# Point mutations in an antibody Fv directed at L-dopachrome isomerase

Target, L-dopachrome isomerase from Dikarya: MPFLELLTNATLSREQSKELALSLSKTASEILRKPEALISVRVQANEVLTFAGTHDPCFQLRITSLGNLKPDNTILFSKAFADFLKIKIGVENDRGYIVFSDPGYKGTTGAELWGSKHE

Starting Fv: VH: EVQLVQSGAEVKKPGSSVKVSCKASGGTFRRYTYSWVRQAPGQGLEWMGGIAGENGRANYAQKFQGRVTITADESTSTAYMELSSLRSEDTAVYYCARDDNGEVSLASWGQGTLVTVSS VL: NFMLTQPHSVSESPGKTVTISCTRSSGDIRIASVYWYQQRPGSAPTTVIYRDDKRPSGVPDRFSGSIDSSSNSASLTISGLKTEDEADYYCQSRDLVLDVYVFGGGTKLTVL

Predicted structure:
């Protein structure tokens, strides 16, 4: 059930944004240990976004996943995702927030409650 | 059931190029990533690079950057690997493998293509 | 890049248990999934463990995988060893920064 939402003021073409979404999807599967078939990624580049009061390059990354977001894991995962973004879009890892959420099964949607049946 | 069928063995002279094909049958070609892995006689597995079927974007191991070109043709469900400026140490079995994107990593492998580089 | 180091060879008798290690040289082993492949002579590799500790369909439950963060390593354990298990075994993980696959050097398992 993981889904990722990346918001950034980094300048990306539509094709670069599509590539980033696929790359982030594959990376998230490896980090979170979830099948990529269960992962959804949204990339919003070229947005108006600030961090620490400036428009210098920055990001917000929201990661929603069931069942594996314990504090020890999220520290490790947060570093891995921040390093990925620095390489892929050139944003320093101290100029954004990475937020992890575990909504439990009441936030799950879809005809089969896909996330709850596979976790 | 997916099968990866590679082109036949080749004997090449130093300084020439080789292009190996990998035809995928079964499944949807664009949903997967295709990797090229080589194995010199008596040696281990060495990843050369891969290509995403979705967007045709290739990436390469640093060792092969500049000498290898990986391409794909969705209309024929075929991936290609071309290695240029061949040397005797490039004598190896070259495998293509399909990454099932988070189910089982390199889940399906081609039969291998022996490339012999000799003067 | 990081390296994955495996013992060059291991051997053990039928019915016994063998463990093959895979140590990551830099960065935390827990960052990316670890995979294990079996390669019999003259054949292409096949996956025996994925995502650290999971078995594909058709792989016997005597194959198991584990992660040890204190030694920064992964392990493949084969219990109830059979002569058909004689093969080369490779661990693999990804360098997520470089977006490349990294294989261990391989371990030849001999069943005596």
């Amino acid at each position: 059930m993981p889904f990722l939402e990346l918001l950034t003021n980094a300048t990306l073409s539509r094709e670069q944004s599509k590539e980033l979404a696929l790359s982030l999807s594959k990376t998230a599967s490896e980090i979170l240990r979830k099948p990529e078939a269960l992962i959804s990624v949204r990339v919003q580049a070229n947005e108006v976004l600030t961090f620490a009061g400036t428009h210098d390059p920055c990001f917000q990354l929201r990661i929603t996943s069931l069942g594996n977001l314990k504090p020890d894991n999220t520290i490790l995962f947060s570093k891995a995702f921040a390093d990925f973004l620095k390489i892929k879009i050139g944003v320093e890892n101290d100029r954004g927030y990475i937020v992890f959420s575990d909504p439990g099964y009441k936030g799950t949607t879809g005809a089969e409650l896909w996330g709850s049946k596979h976790e | 059931e997916v099968q990866l069928v590679q082109s036949g063995a080749e004997v090449k002279k130093p300084g020439s190029s080789v292009k190996v094909s990998c035809k995928a049958s079964g499944g949807t070609f664009r949903r997967y990533t295709y990797s090229w892995v080589r194995q010199a006689p008596g040696q281990g597995l060495e990843w050369m690079g891969g290509i995403a079927g979705e967007n045709g974007r290739a990436n390469y191991a640093q060792k092969f950057q500049g000498r290898v070109t990986i391409t794909a043709d969705e209309s024929t469900s075929t991936a290609y690997m071309e290695l240029s400026s061949l040397r005797s140490e490039d004598t190896a079995v070259y495998y293509c493998a399909r990454d099932d994107n988070g189910e089982v990593s390199l889940a399906s492998w081609g039969q291998g293509t022996l490339v012999t580089v000799s003067s | 890049n990081f390296m994955l180091t495996q013992p060059h060879s291991v051997s053990e008798s039928p019915g016994k248990t063998v463990t093959i290690s895979c140590t990551r040289s830099s960065g935390d082993i827990r960052i990316a999934s670890v995979y294990w492949y079996q390669q019999r002579p003259g054949s292409a590799p096949t996956t025996v463990i994925y995502r650290d500790d999971k078995r594909p369909s058709g792989v016997p439950d005597r194959f198991s995988g584990s992660i040890d963060s204190s030694s920064n390593s992964a392990s493949l354990t084969i219990s109830g060893l059979k002569t058909e298990d004689e093969a080369d075994y490779y661990c693999q993980s990804r360098d997520l920064v470089l977006d490349v696959y990294v294989f261990g050097g391989g371990t030849k398992l001999t069943v005596l």

The site comprised a helical stretch of the target from E19 to I31, the R33–P35 loop with the adjoining E36 and A37, and a second helical surface from L76 to K88. In the starting design, VH lay against E19, L22, K26 and E36, while VL covered the region from K26 to P35 and reached L76, A80 and I87.

All structures and changes in binding described here were predicted by computation, and none was measured. Each variant was made from the working design, the best sequence at that point, and compared with it. Numbering is sequential along each chain, and antibody residues are labelled VH or VL.

## VH E54D

The predicted effect of VH E54D on binding, judged against the starting design, was a reduction. The glutamate, in CDR-H2, had rested against target L22. Aspartate keeps the charge but is a methylene shorter and may have reached the leucine less well, although the variant could not be placed reliably enough to confirm this.

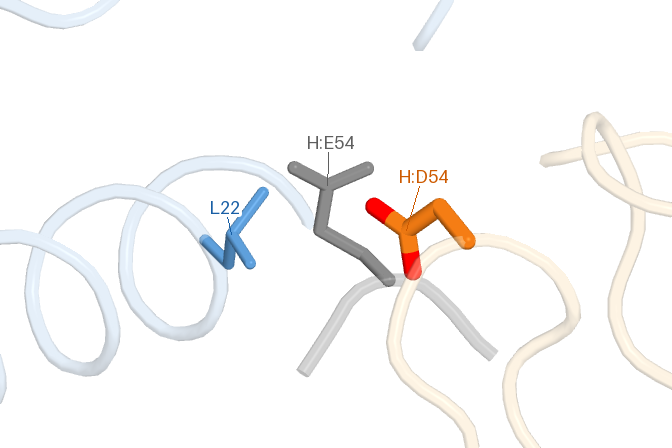
VH E54D beside target L22, with the old side chain in gray, the new one in orange and the target in blue. In every panel, a dashed line is a polar contact in that particular model; the description keeps to bonds found in a majority of the models.

## VH R57T

The computed affinity with VH R57T roughly equalled that of the working design, which was left unchanged. The CDR-H2 arginine had lain against target E19 and formed a salt bridge with it. Threonine made a hydrogen bond to E19 instead, and VL R94 gained a salt bridge to target E30, so gains and losses may have balanced.

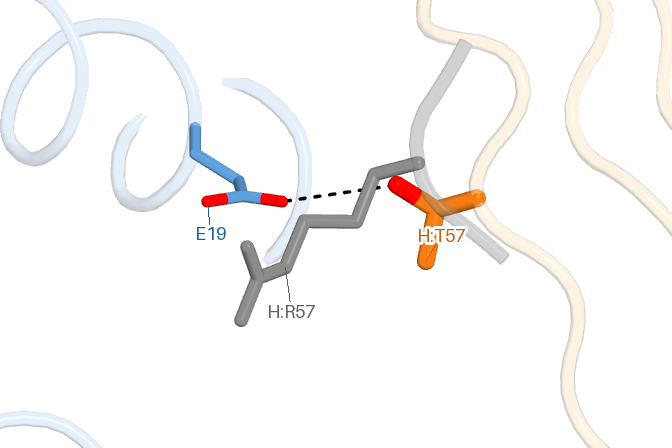
VH R57T shown with target E19.

## VL I31L

When VL I31L was introduced, the working design remained the better predicted binder. This CDR-L1 isoleucine had packed against target L76 and A80 while its backbone hydrogen-bonded to target R33. No dependable structure was obtained with leucine. Since the two residues are alike in size and hydrophobicity, the result suggested that side-chain shape mattered.

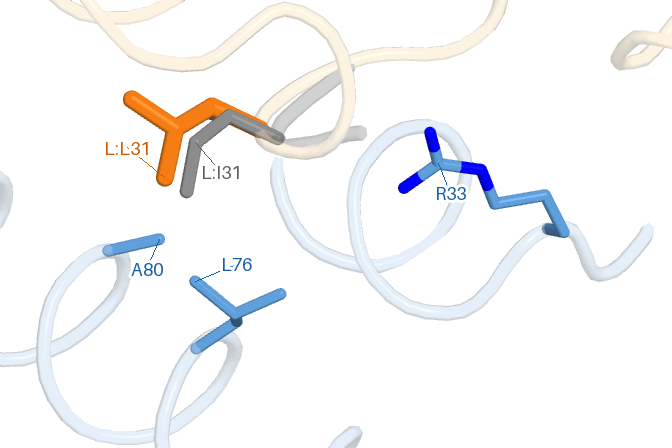
VL I31L shown with target R33, L76 and A80.

## VL R94H

With VL R94H, the Fv was expected to bind the target less avidly. The CDR-L3 arginine had contacted target K26 and E30, bringing its positive charge close to that of the lysine. Histidine should ease that repulsion, but may have given up useful reach and attraction toward E30. Its own contacts were uncertain.

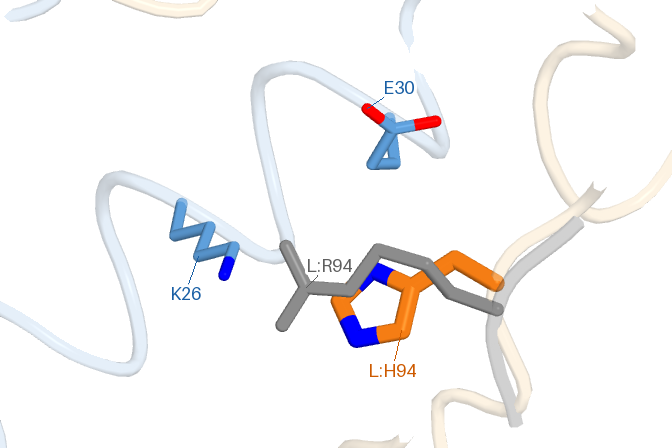
VL R94H beside target K26 and E30.

## VL V97L

The VL V97L variant, set against the working design, was a stronger predicted binder. Valine at this CDR-L3 position had touched target I87, whereas leucine lay against both D83 and I87. The longer aliphatic side chain probably covered more of the helix face. The mutation was carried forward.

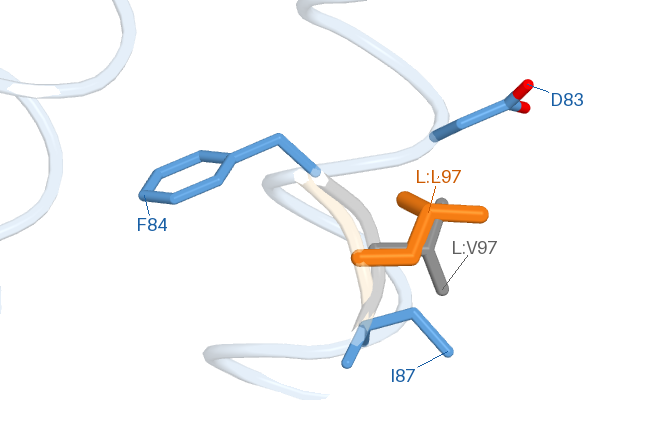
VL V97L with target D83, F84 and I87.

## VL A32E

The modelled effect of VL A32E was a large reduction in binding relative to the new working design. The alanine, in CDR-L1, had hydrogen-bonded to target R33 through its backbone, and the variant gave no trustworthy bound arrangement. Although the nearby arginine might seem to invite an acid, glutamate may have been too bulky here or been repelled by target E30.

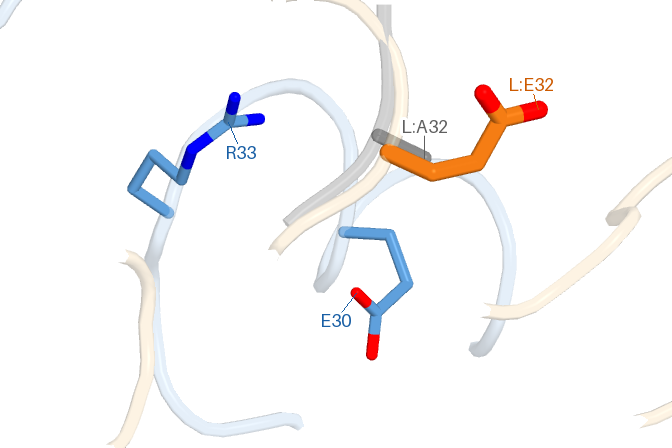
VL A32E beside target E30 and R33.

## VL I29E

The predicted affinity conferred by VL I29E trailed that of the working design. Both residues only grazed target R33, so the contacts did not explain the loss. One possibility was that isoleucine supported the fold of CDR-L1, a role poorly served by a charged side chain.

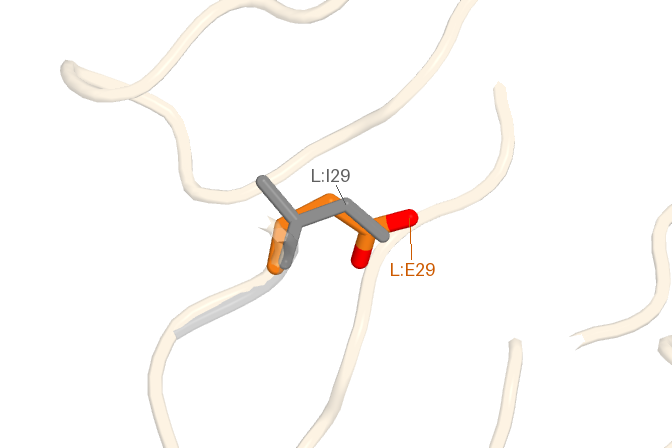
VL I29E, with no target residue near enough to be drawn.

## VH N55L

On introduction of VH N55L, the working design was approximately matched in predicted binding, and it was retained. The CDR-H2 asparagine had contacted target L22, and leucine extended that contact to target E19. The additional nonpolar surface apparently counted for little at this end of the site.

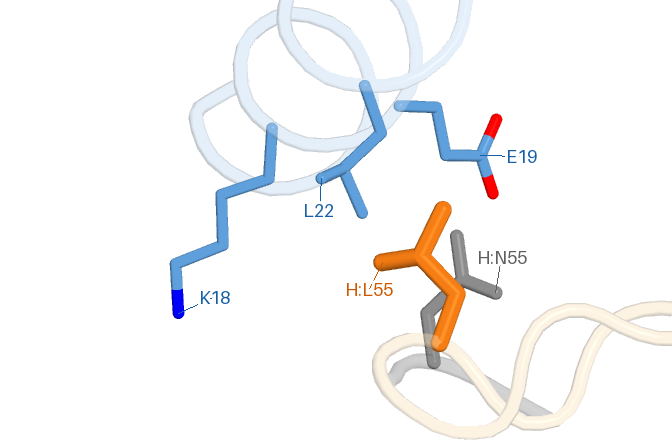
VH N55L with target K18, E19 and L22.

## VL R94Y

With VL R94Y, the Fv was predicted to bind far less avidly. In the working design the arginine lay against target E30, but the tyrosine variant could not be positioned with confidence. Together with the histidine result, this suggested that a rigid, largely uncharged ring was a poor substitute for a flexible cation beside that glutamate.

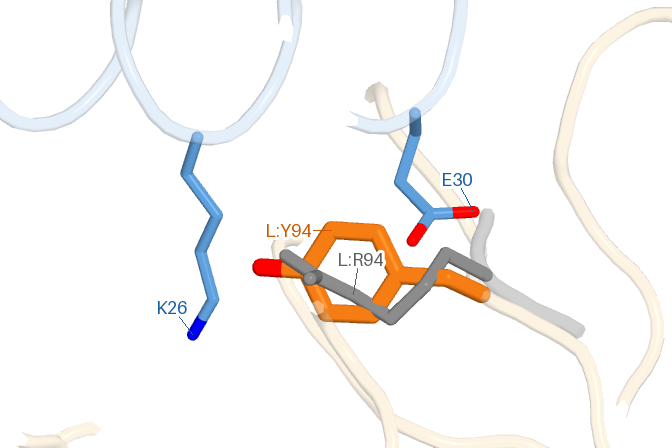
VL R94Y beside target K26 and E30.

## VL I31Y

The VL I31Y variant was computed to be a weaker binder than the working design. Tyrosine preserved the packing against target L76 and A80 and also reached K79. However, the backbone hydrogen bond to target R33 disappeared, as did the packing of VL Y35 against target E30. The larger ring may have displaced CDR-L1 at a cost that the added contact did not repay.

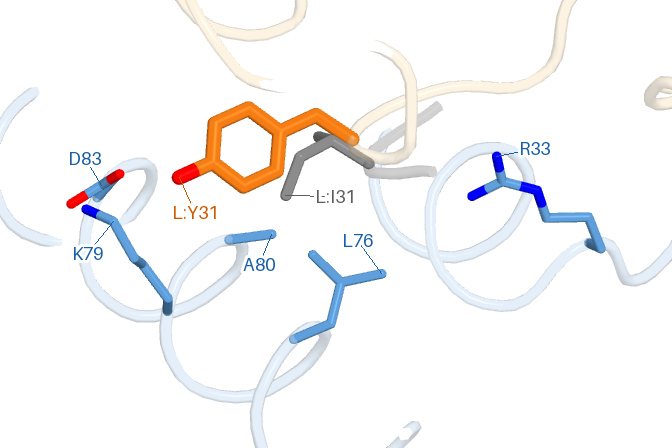
VL I31Y with target R33, L76, K79, A80 and D83.

## VL S33A

The predicted effect of VL S33A, judged against the working design, was an improvement in binding. The CDR-L1 serine had hydrogen-bonded to target E30 through both its backbone and its hydroxyl. Alanine kept the backbone bonds, gave up those of the hydroxyl and packed against target R33. The hydroxyl's bonds may not have offset the cost of removing it from water, leaving a plain methyl group the better fit. The mutation joined VL V97L in the working design.

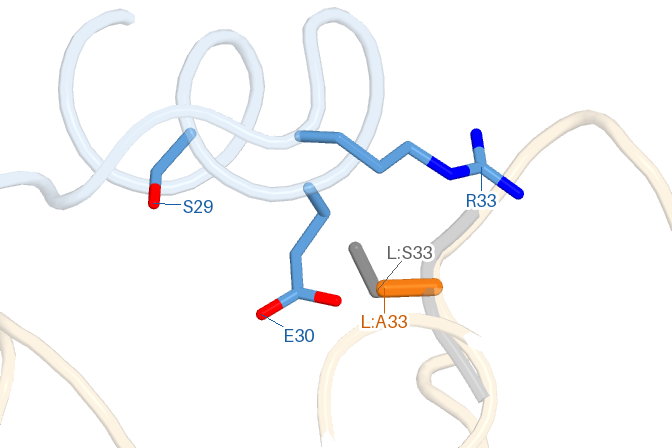
VL S33A with target S29, E30 and R33.

## VL D28W

The modelled affinity with VL D28W fell short of that of the working design. The CDR-L1 aspartate had contacted target L76. Tryptophan touched both L76 and K79, and VL R30 gained a hydrogen bond to target N73. Meanwhile, backbone hydrogen bonds from VL I31 to target R33 and from VL A33 to target E30 were lost, again suggesting that added bulk had shifted the loop.

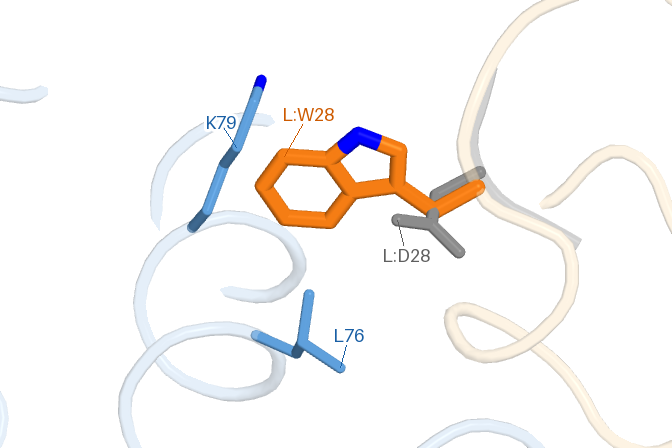
VL D28W beside target L76 and K79.

## VL I31L, repeated

When VL I31L was made in the updated background, the working design was again the better predicted binder. Leucine only brushed target E30, I31, R33, L76 and A80, lacking isoleucine's close packing on the helix and its backbone bond to R33. VL A33 also lost a backbone hydrogen bond to target E30. The β-branched shape of isoleucine thus appeared to seat the loop better than either leucine or tyrosine.

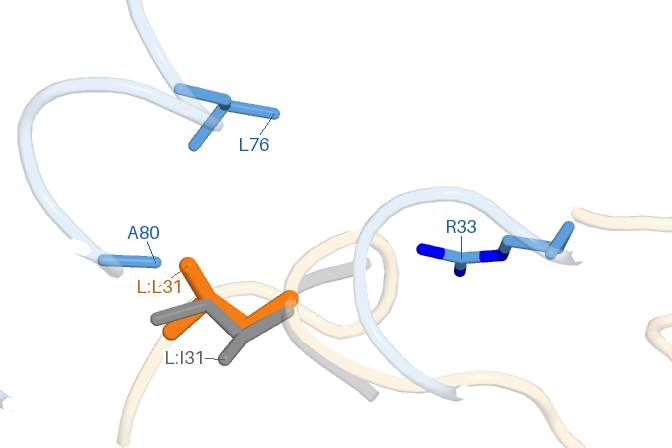
VL I31L beside target R33, L76 and A80.

## VH R57N

With VH R57N, the Fv was expected to bind about as well as before, and the mutation was not adopted. The salt bridge to target E19 gave way to a marginal contact, VH N55 no longer packed against target L22, and VL A33 lost a backbone hydrogen bond to target E30. As with threonine, the result implied that the salt bridge contributed little overall, perhaps because water competed for both charges.

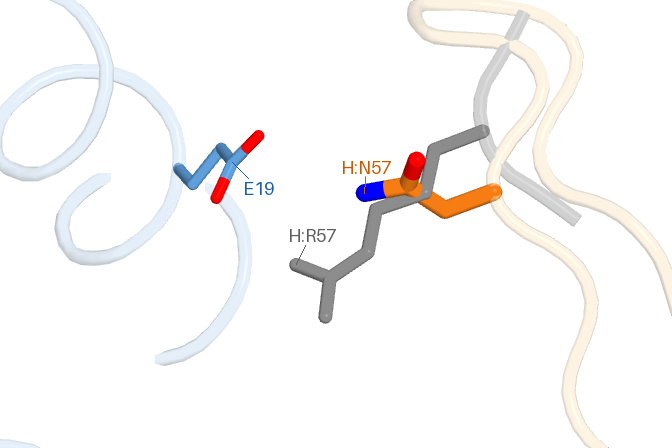
VH R57N shown with target E19.

## VL A33Q

The VL A33Q variant, set against the working design, was a weaker predicted binder. Glutamine kept the contact with target R33, lay against E30 and hydrogen-bonded to the backbone of S29. However, the bond between the main chains of this residue and target E30 was lost, along with the packing of VL Y35 on E30. The position seemed to favor a small residue that let the backbones approach closely.

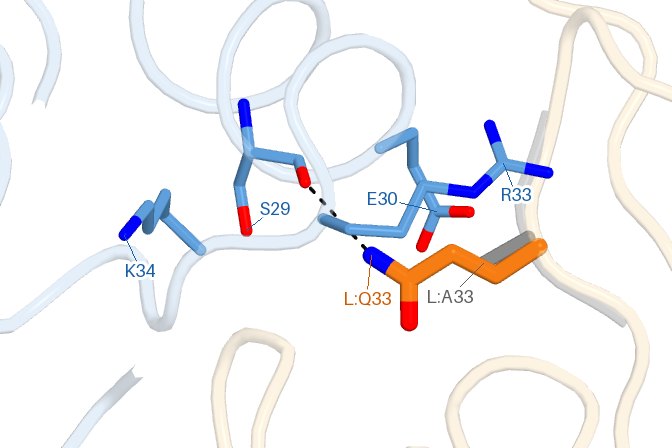
VL A33Q with target S29, E30, R33 and K34.

## VL R51Y

The computed effect of VL R51Y was a large improvement in binding over the working design. The CDR-L2 arginine had lain against target R33 and P35, and tyrosine contacted K34 as well. The ring probably offered the loop a broad packing surface while removing a positive charge from beside its basic residues. VL A33 lost a backbone hydrogen bond to target E30, but the bond joining their main chains remained. The mutation was carried forward.

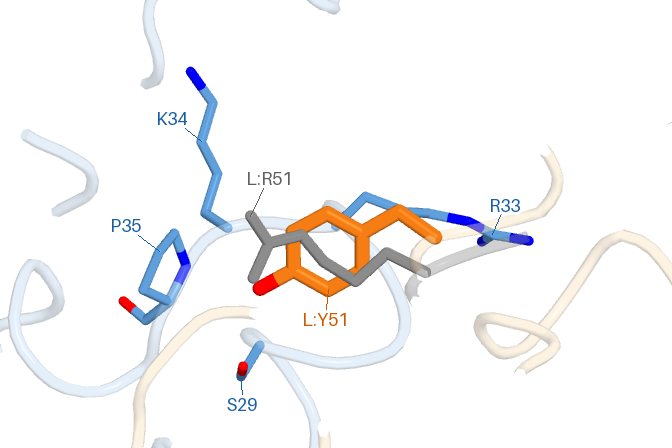
VL R51Y with target S29, R33, K34 and P35.

## VL Y51E

The predicted affinity conferred by VL Y51E fell far below that of the working design. Glutamate still touched target R33 but lost tyrosine's contacts with K34 and P35, and it formed no salt bridge. An opposite charge was therefore not enough, which pointed to aromatic packing as the likelier source of tyrosine's advantage.

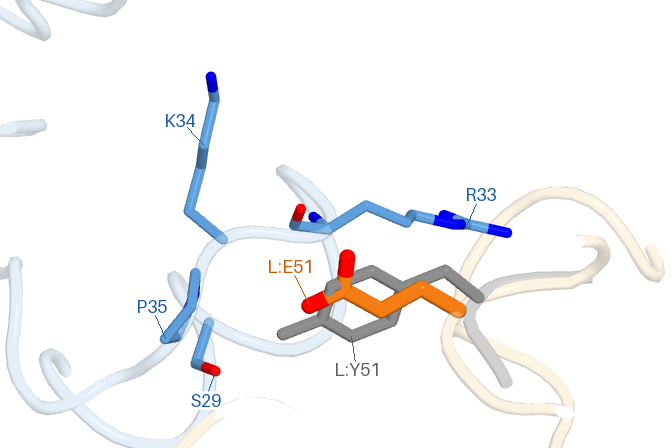
VL Y51E with target S29, R33, K34 and P35.

## Final design and preferences of the site

The best design combined VL S33A, R51Y and V97L. It was predicted to bind far better than the starting Fv, and its interface was modelled with confidence.

Final Fv: VH: EVQLVQSGAEVKKPGSSVKVSCKASGGTFRRYTYSWVRQAPGQGLEWMGGIAGENGRANYAQKFQGRVTITADESTSTAYMELSSLRSEDTAVYYCARDDNGEVSLASWGQGTLVTVSS VL: NFMLTQPHSVSESPGKTVTISCTRSSGDIRIAAVYWYQQRPGSAPTTVIYYDDKRPSGVPDRFSGSIDSSSNSASLTISGLKTEDEADYYCQSRDLLLDVYVFGGGTKLTVL

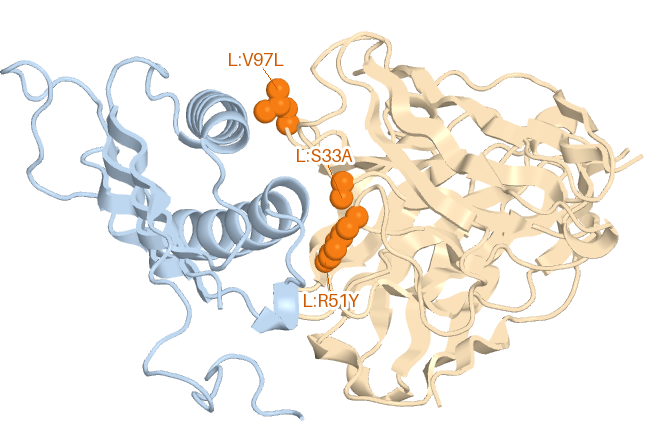
The whole final complex, with the target in pale blue, the Fv in pale orange and the side chains that differ from the start as orange spheres.

In the models, VL carried most of the interface, centered on target E30 and R33. The backbone of VL R30, I31 and A32 hydrogen-bonded to target R33, which also formed a salt bridge with VL D52, while VL A33, Y35, R94 and L96 surrounded target E30. VH N101 added main-chain bonds to target E36 and A37. Of these, VL R30, Y35, D52 and L96 and VH N101 were never varied, so their importance was inferred from contacts alone.

The predictions favored tyrosine at VL 51 against the target's R33–P35 loop, a small nonpolar alanine at VL 33, and the longer aliphatic leucine at VL 97 near target D83. They also favored keeping isoleucine at VL 29 and 31, alanine at VL 32, arginine at VL 94 and glutamate at VH 54, whereas VH 55 and 57 tolerated the replacements tried. They disfavored acids at VL 29, 32 and 51, rings at VL 94, and larger side chains at VL 28, 31 and 33, where new side-chain contacts came at the expense of the backbone hydrogen bonds between CDR-L1 and the target.